Student: The target is a bacterial methylated-DNA--protein-cysteine methyltransferase: MIRYKTFTSPLGTMLAAANEHGLTRVDFIDSKYMRPVDPDWQEDTKHPSLVACEKQLAEYFEGERAVFDLPLNPRGTPFQKRIWEEISGVAYGETIIYSELARRAGSPGSSRAAGAATGRNPIAIIVPCHRIVGADGSLTGYAGGLPRKTRLLELEGVLQGSLV

The starting nanobody is: QVQLVESGGGLVQAGGSLRLSCAASGYTSGILRMGWFRQAPGKEREGVAAMYKAGDKALYADSVKGRFTISRDKGKNTVYLQMDSLKPEDTATYYCAALGFDDPLGTSYHWGQGTQVTVSS

Predicted starting complex, target first:
Amino acid sequence: MIRYKTFTSPLGTMLAAANEHGLTRVDFIDSKYMRPVDPDWQEDTKHPSLVACEKQLAEYFEGERAVFDLPLNPRGTPFQKRIWEEISGVAYGETIIYSELARRAGSPGSSRAAGAATGRNPIAIIVPCHRIVGADGSLTGYAGGLPRKTRLLELEGVLQGSLV
Amino acid sequence: QVQLVESGGGLVQAGGSLRLSCAASGYTSGILRMGWFRQAPGKEREGVAAMYKAGDKALYADSVKGRFTISRDKGKNTVYLQMDSLKPEDTATYYCAALGFDDPLGTSYHWGQGTQVTVSS
């Protein structure tokens, strides 16, 4: 049984979904791979993991949280899960490039496949795929859109805007 | 939606100090950073200093580095500009500005009404 809720954030409306084992999806409702809510899902605004998710994300956007403490249970292939696990190890305020991500996941030389798995991340921000960037420093892509990736990296101190 | 209120401007002799403050109210959860711009008569508005919510990271214009210090009250969405070793060329109207998460180009600010700083020689 999947339980879900929606909530506002400074970057737009988000949806979080969970089962009895943890969060299965956290994303912006207009994200590239966002699907319609399954008819079998049940809205549950009081589900403990969903309430904690909303609270911790609010703290993150206020600059008061750098590390999340939430149970995660994303679905995916073994390769995707390995990539998402390695992404989770990239610290707040730091980035790595896609080739390094592939190397850490045990698949050196598979940068394109690592990028595809990164884009399919079902747990936005908490699994910090915004911290994976191109070797030339370009942001390359983000399922929630490059403007959001820019703002997340600015929040974390990776990017600095100009004064004018 | 966001309202910014500045205070602390005034007249001071060269070499003196002033402390500006700016309090944000309204929809403050959408603010990514706050800062200060200034505009002297006949000149373009220029950025002076800015501070992000996270990590208390600060940006400074080269012309004020080492003389001005930006700081904030955690949790109150208030920023301060401590201006030391003031020079006549620092004379300007100083505006508080807030940059929101919802401006993907980073070019649109919410502005205060401004406070005058005059540095006499």

How does it sit?

Tutor: All structures and binding effects here come from a model, so experiments might disagree. Numbering is sequential along each chain, without an antibody scheme.

In CDR1, L32 rests on target E154 and L155. In CDR2, K53 forms a salt bridge with target E62. In CDR3, F101 lies against target P10, L11, F61 and L155. The target's tail, Q160 to V164, meets the binder's R33, F37, Y52 and L59. This is our first template, the design that substitutions are made on and compared with.

Student: What do G100T, F101L and P104A do together in CDR3?

Tutor: G100 grazes target R151, F101 covers that hydrophobic patch, and P104 rests on target P147. The combination is predicted to weaken binding, so the template stays. No reliable pose emerges, and no single substitution can be blamed.

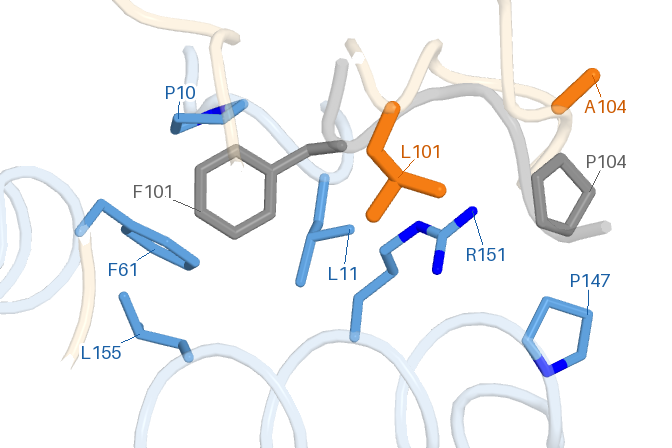
F101L and P104A laid onto the template's pose near target P10, F61 and P147, with old side chains gray, new ones orange and target residues blue. Each close-up shows one of several predicted models, with close polar atoms joined by dashes; the text counts only contacts that most of the models share.

Student: What about L32F alone?

Tutor: L32 contacts target E154 and L155. Phenylalanine there is predicted to weaken binding and is not kept. The pose becomes uncertain; perhaps the ring lacks room beside F101, which also touches L155.

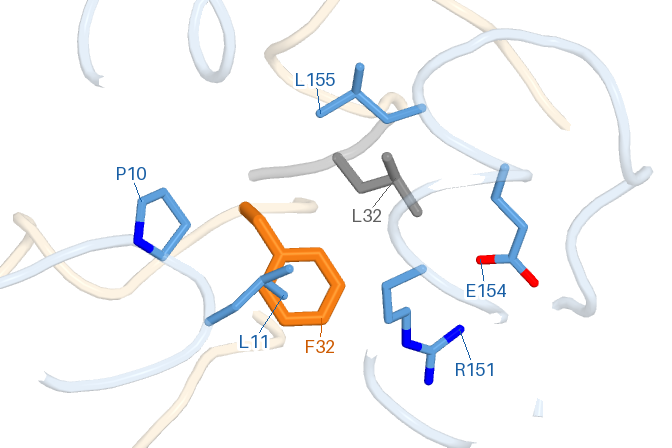
L32F near target R151, E154 and L155.

Student: And L32F with F101L and L105Y?

Tutor: L32 and F101 share target L155, while L105 in CDR3 only brushes target R151. This design is predicted to strengthen binding and becomes the template. F32 lies against target P10, R151 and L155, L101 just reaches P10, and Y105 rests on P147. The binder also gains backbone hydrogen bonds, from D102 to target P10 and G106 to R151. The smaller L101 may make room for F32, though Y105 could also account for the gain.

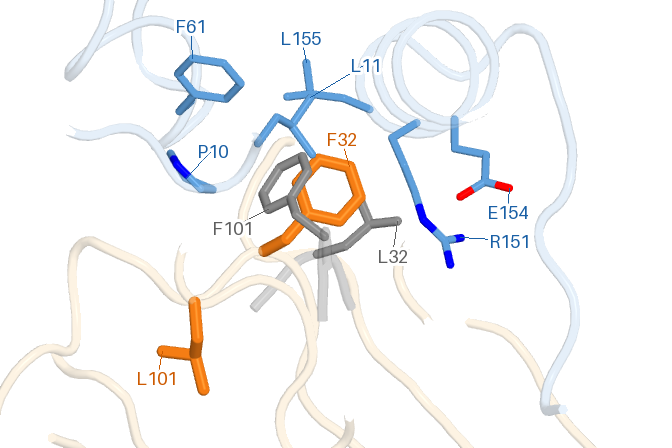
L32F and F101L near target P10, F61, R151 and L155.

Student: What happens with Y52K and Y105V?

Tutor: Y52 in CDR2 lies against target E154 and hydrogen-bonds to it, and Y105 covers target P147. Replacing both is predicted to weaken binding greatly, so both tyrosines stay. There is no dependable pose. Losing the broad rings may be costly, but their effects cannot be separated.

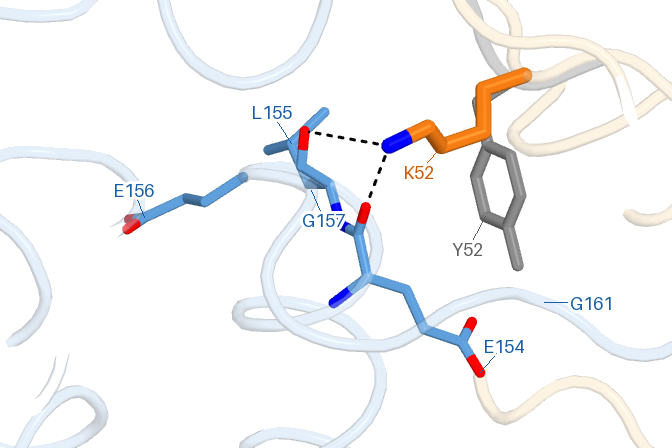
Y52K near target E154, L155 and G161.

Student: How about K57R in CDR2?

Tutor: K57 hydrogen-bonds to the backbone of target L159. Arginine is predicted to strengthen binding and joins the template. It bonds to the backbone of target E154 instead and leans on G157. The charge is unchanged, so its longer reach and flat, hydrogen-donating tip probably suit these backbone oxygens.

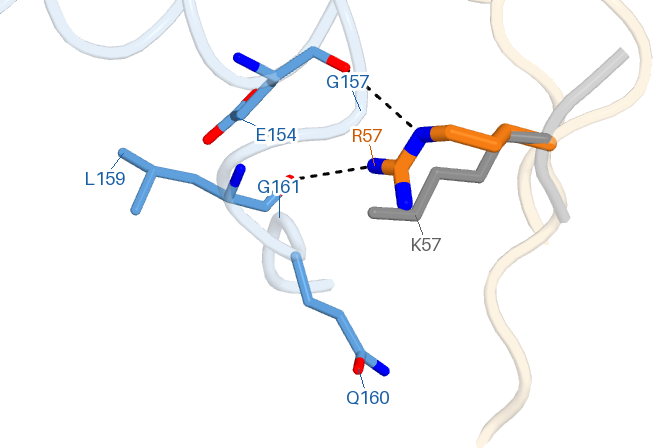
K57R near target E154, G157 and L159.

Student: And T107I in CDR3?

Tutor: T107 barely reaches target R151. Isoleucine is predicted to weaken binding sharply and is dropped. No trustworthy pose remains to explain why, though the loop may need threonine's hydroxyl or smaller size.

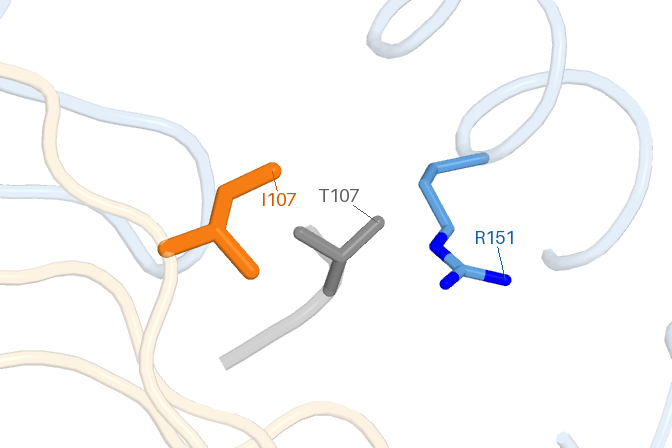
T107I laid onto the template's pose beside target R151.

Student: What does P104A do by itself?

Tutor: P104 now sits against target R148. The substitution is predicted to weaken binding substantially, so proline stays. A104 makes a backbone hydrogen bond to R148, but the bond between binder D102 and target P10 disappears. Proline's rigidity probably helps shape CDR3.

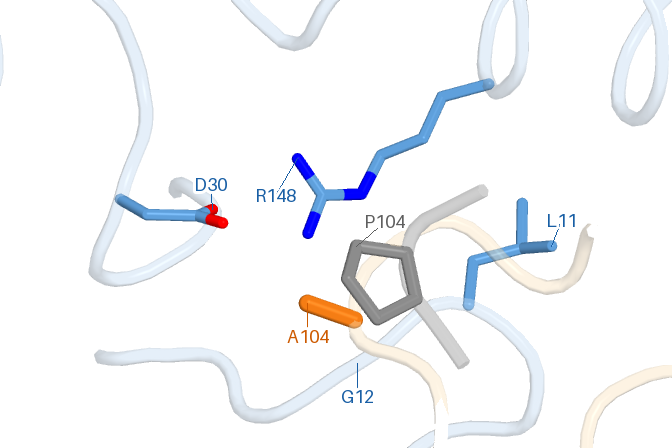
P104A near target L11 and R148.

Student: Suppose G55S accompanies T107I?

Tutor: G55 in CDR2 skims target G63, and T107 skims R151. The pair is predicted to weaken binding greatly and is set aside. The binder shifts: S55 grazes target Y92, I107 meets R151 and E154, and F32 leaves P10 and R151. Since T107I is unfavorable alone, this says little about serine.

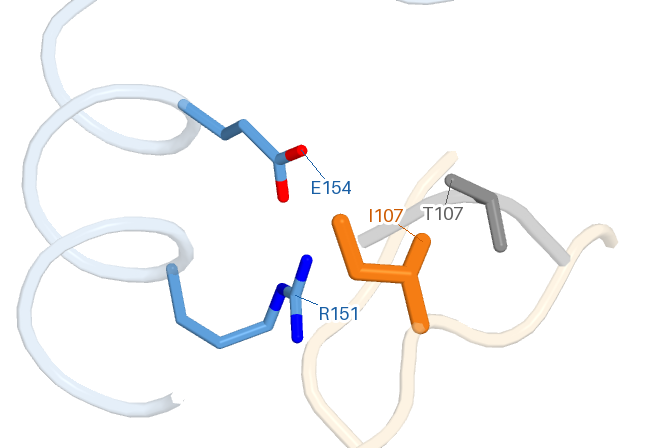
T107I near target R151 and E154, with the old binder laid onto the new pose.

Student: What about D103S, P104A and T107I?

Tutor: In CDR3, D103 lightly touches target P10, L11 and G12, P104 rests on R148, and T107 brushes R151. Together they are predicted to weaken binding severely, leaving the template unchanged. In a shifted pose, S103 bonds to target P10 through the backbone, I107 meets R151, and CDR1 gains bonds to F61 and E62. A104 has no stable contact. The new bonds apparently cannot offset two individually unfavorable substitutions.

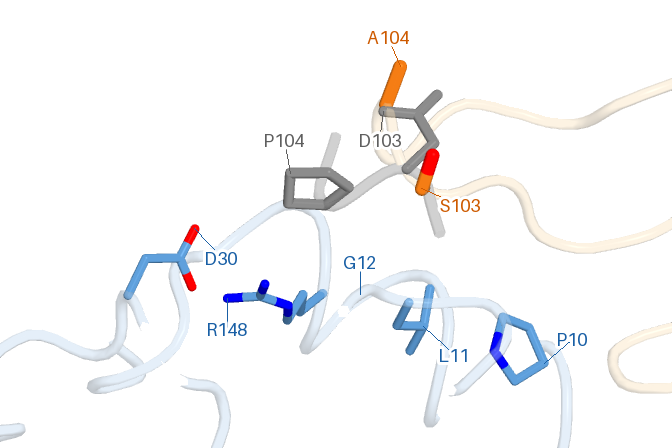
D103S and P104A near target P10, L11 and R148.

Student: And D103S alone?

Tutor: D103 makes only those glancing contacts around target P10. Serine is predicted to weaken binding markedly and is not adopted. The pose is unresolved, and such light contacts don't explain the loss.

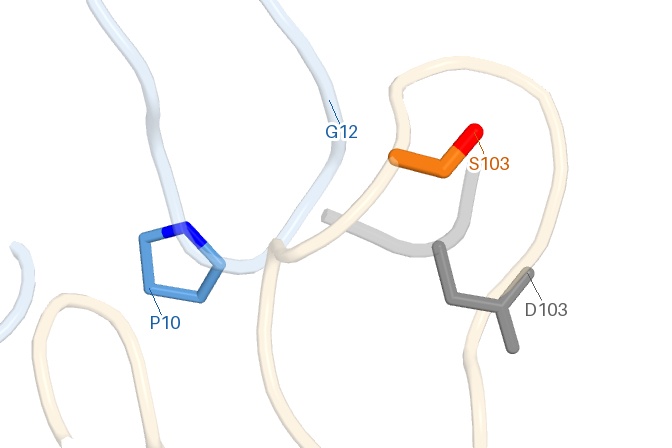
D103S laid onto the template's pose near target P10 and G12.

Student: What if D102R comes with D103S?

Tutor: D102 shares a backbone hydrogen bond with target P10, with D103 alongside. This pair is predicted to strengthen binding and gives the new template. R102 and S103 touch the target only lightly, but the binder shifts. In CDR1, T28 and S29 bond to target E62 and G30 to F61, while Y27 loses its bond to T8 and F32 leaves P10 and R151.

Arginine evidently makes the difference when serine is present. The previous triple substitution gains the same CDR1 bonds, however, so they cannot be the whole explanation.

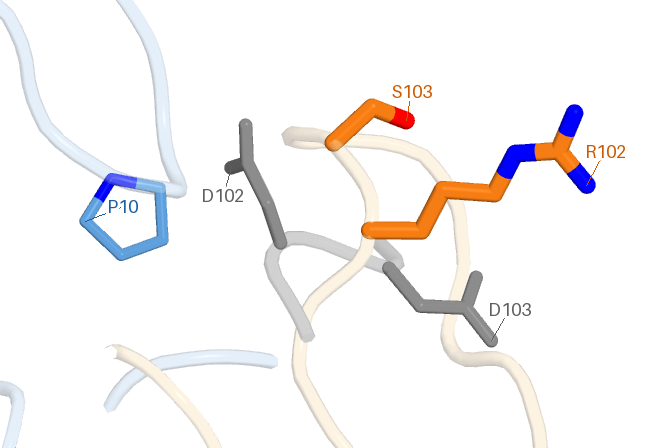
D102R and D103S near target P10, with the old binder laid onto the new pose.

Student: How do R33A and T107I fare?

Tutor: R33 in CDR1 hydrogen-bonds to the backbone of target S162, and T107 now presses against R151. The design is predicted to weaken binding greatly and is discarded. I107 keeps its contact, while A33 merely grazes target L163, which trades binder L59 for F37, A50 and L99. Losing a bond to the tail may hurt, but T107I confounds that reading.

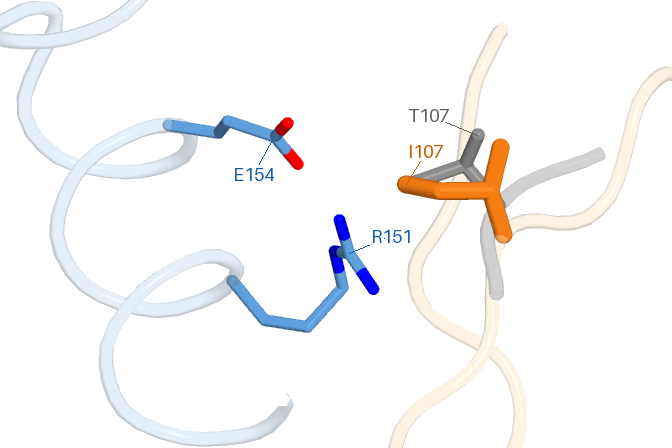
T107I near target R151 and E154.

Student: And P104A with T107I on this template?

Tutor: P104 lies against target L11 and R148 and makes a backbone bond to R151, which T107 also contacts. These substitutions are predicted to weaken binding strongly, and neither is kept. A104 retains only R148, and I107 just brushes R151 and E154, suggesting a looser fit along that helix.

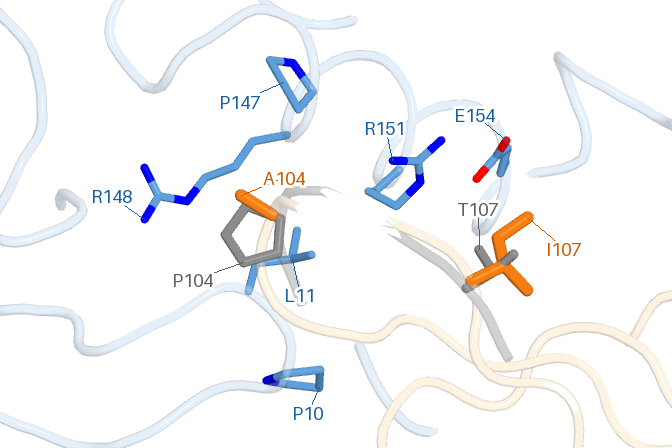
P104A and T107I near target L11, R148 and R151.

Student: What about G55S with G106E?

Tutor: G55 has no lasting target contact, and G106 in CDR3 grazes target R151. The pair is predicted to strengthen binding, and the template takes both. Their own contacts hardly change, but binder R57 gains a hydrogen bond to target Q160, and Y109 gains one to the backbone of V164. Glutamate may complement R151's charge, or replacing glycines may steady the loops; neither effect is isolated.

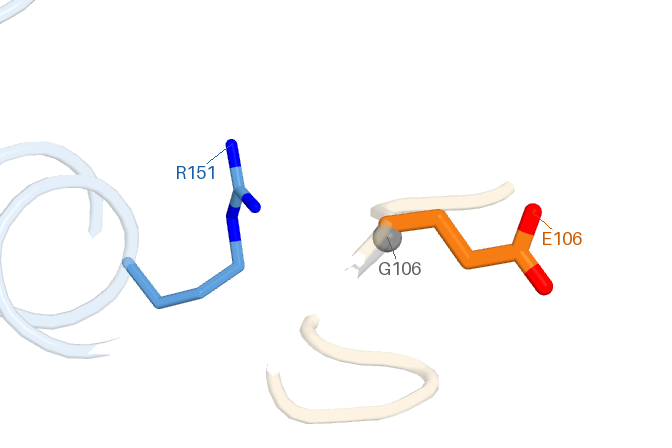
G106E beside target R151.

Student: What do Y27R and F32Q do in CDR1?

Tutor: Y27 skims target S9 and P10, and F32 rests on E154 and L155. The design is predicted to weaken binding considerably, so the template stands. No convincing pose forms. Polar glutamine may cover L155 poorly, although Y27R could contribute.

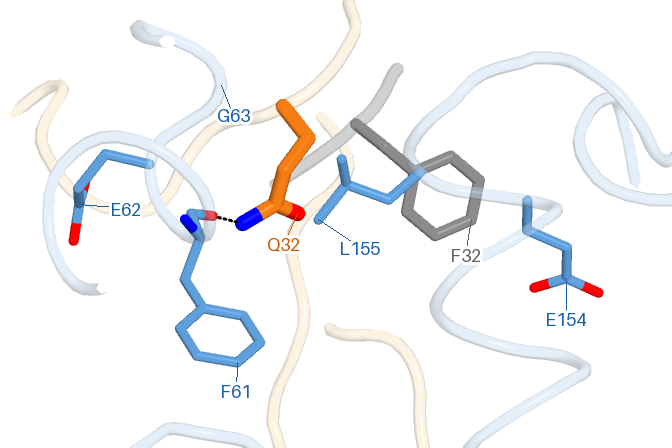
F32Q near target F61, E154 and L155.

Student: And Y27F with G30I?

Tutor: Y27 makes those same light contacts, and G30 shares a backbone bond with target F61. This pair is predicted to weaken binding greatly and is left out. The pose is uncertain. Bulky isoleucine may obstruct the close backbone approach, but the lost tyrosine hydroxyl could matter too.

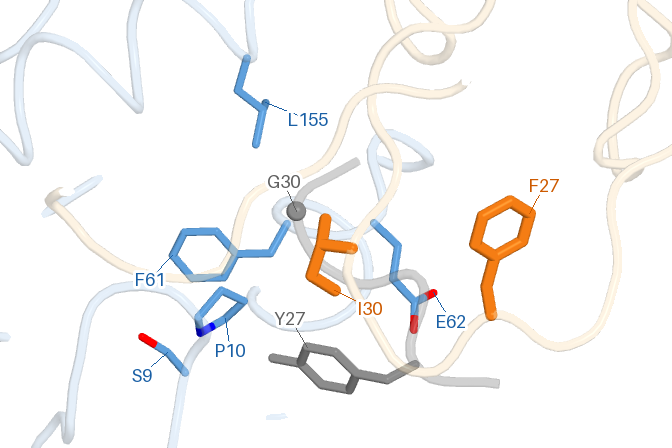
G30I and Y27F near target P10, F61 and E62.

Student: Which design is best overall?

Tutor: The one carrying L32F, G55S, K57R, F101L, D102R, D103S, L105Y and G106E. Its modelled interface is confident, and the set is predicted to strengthen binding greatly over the start. Its sequence is: QVQLVESGGGLVQAGGSLRLSCAASGYTSGIFRMGWFRQAPGKEREGVAAMYKASDRALYADSVKGRFTISRDKGKNTVYLQMDSLKPEDTATYYCAALGLRSPYETSYHWGQGTQVTVSS

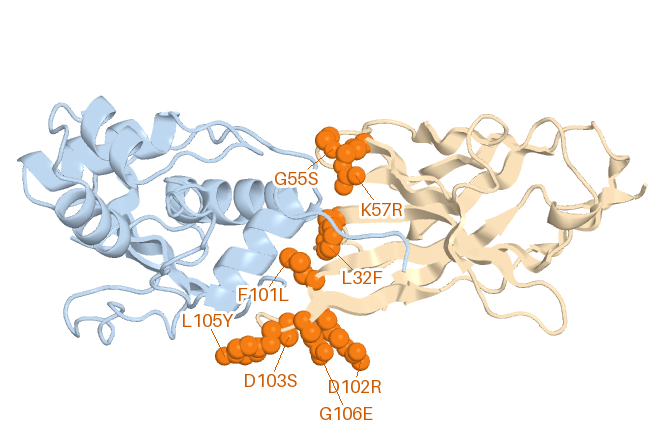
The final complex, target pale blue and binder pale orange, with side chains that differ from the start as orange spheres.

Student: So what does this target want from a binder?

Tutor: The predictions favor hydrophobic cover from binder F32 on target L155 and L101 on P10, L11 and F61. Along the target helix from P147 to R151, they favor rigid P104, aromatic Y105 and small, polar T107. Binder T28 to G30 supply hydrogen bonds at target F61 and E62, while R33, Y52, R57 and Y109 bond to the tail and L59 covers L163.

They disfavor isoleucine at binder position 107, alanine at 104, and L32F or D103S without their accompanying substitutions. Replacing Y27, G30, R33, Y52 or Y105, or making position 32 polar, also looks risky, though that evidence comes only from combinations.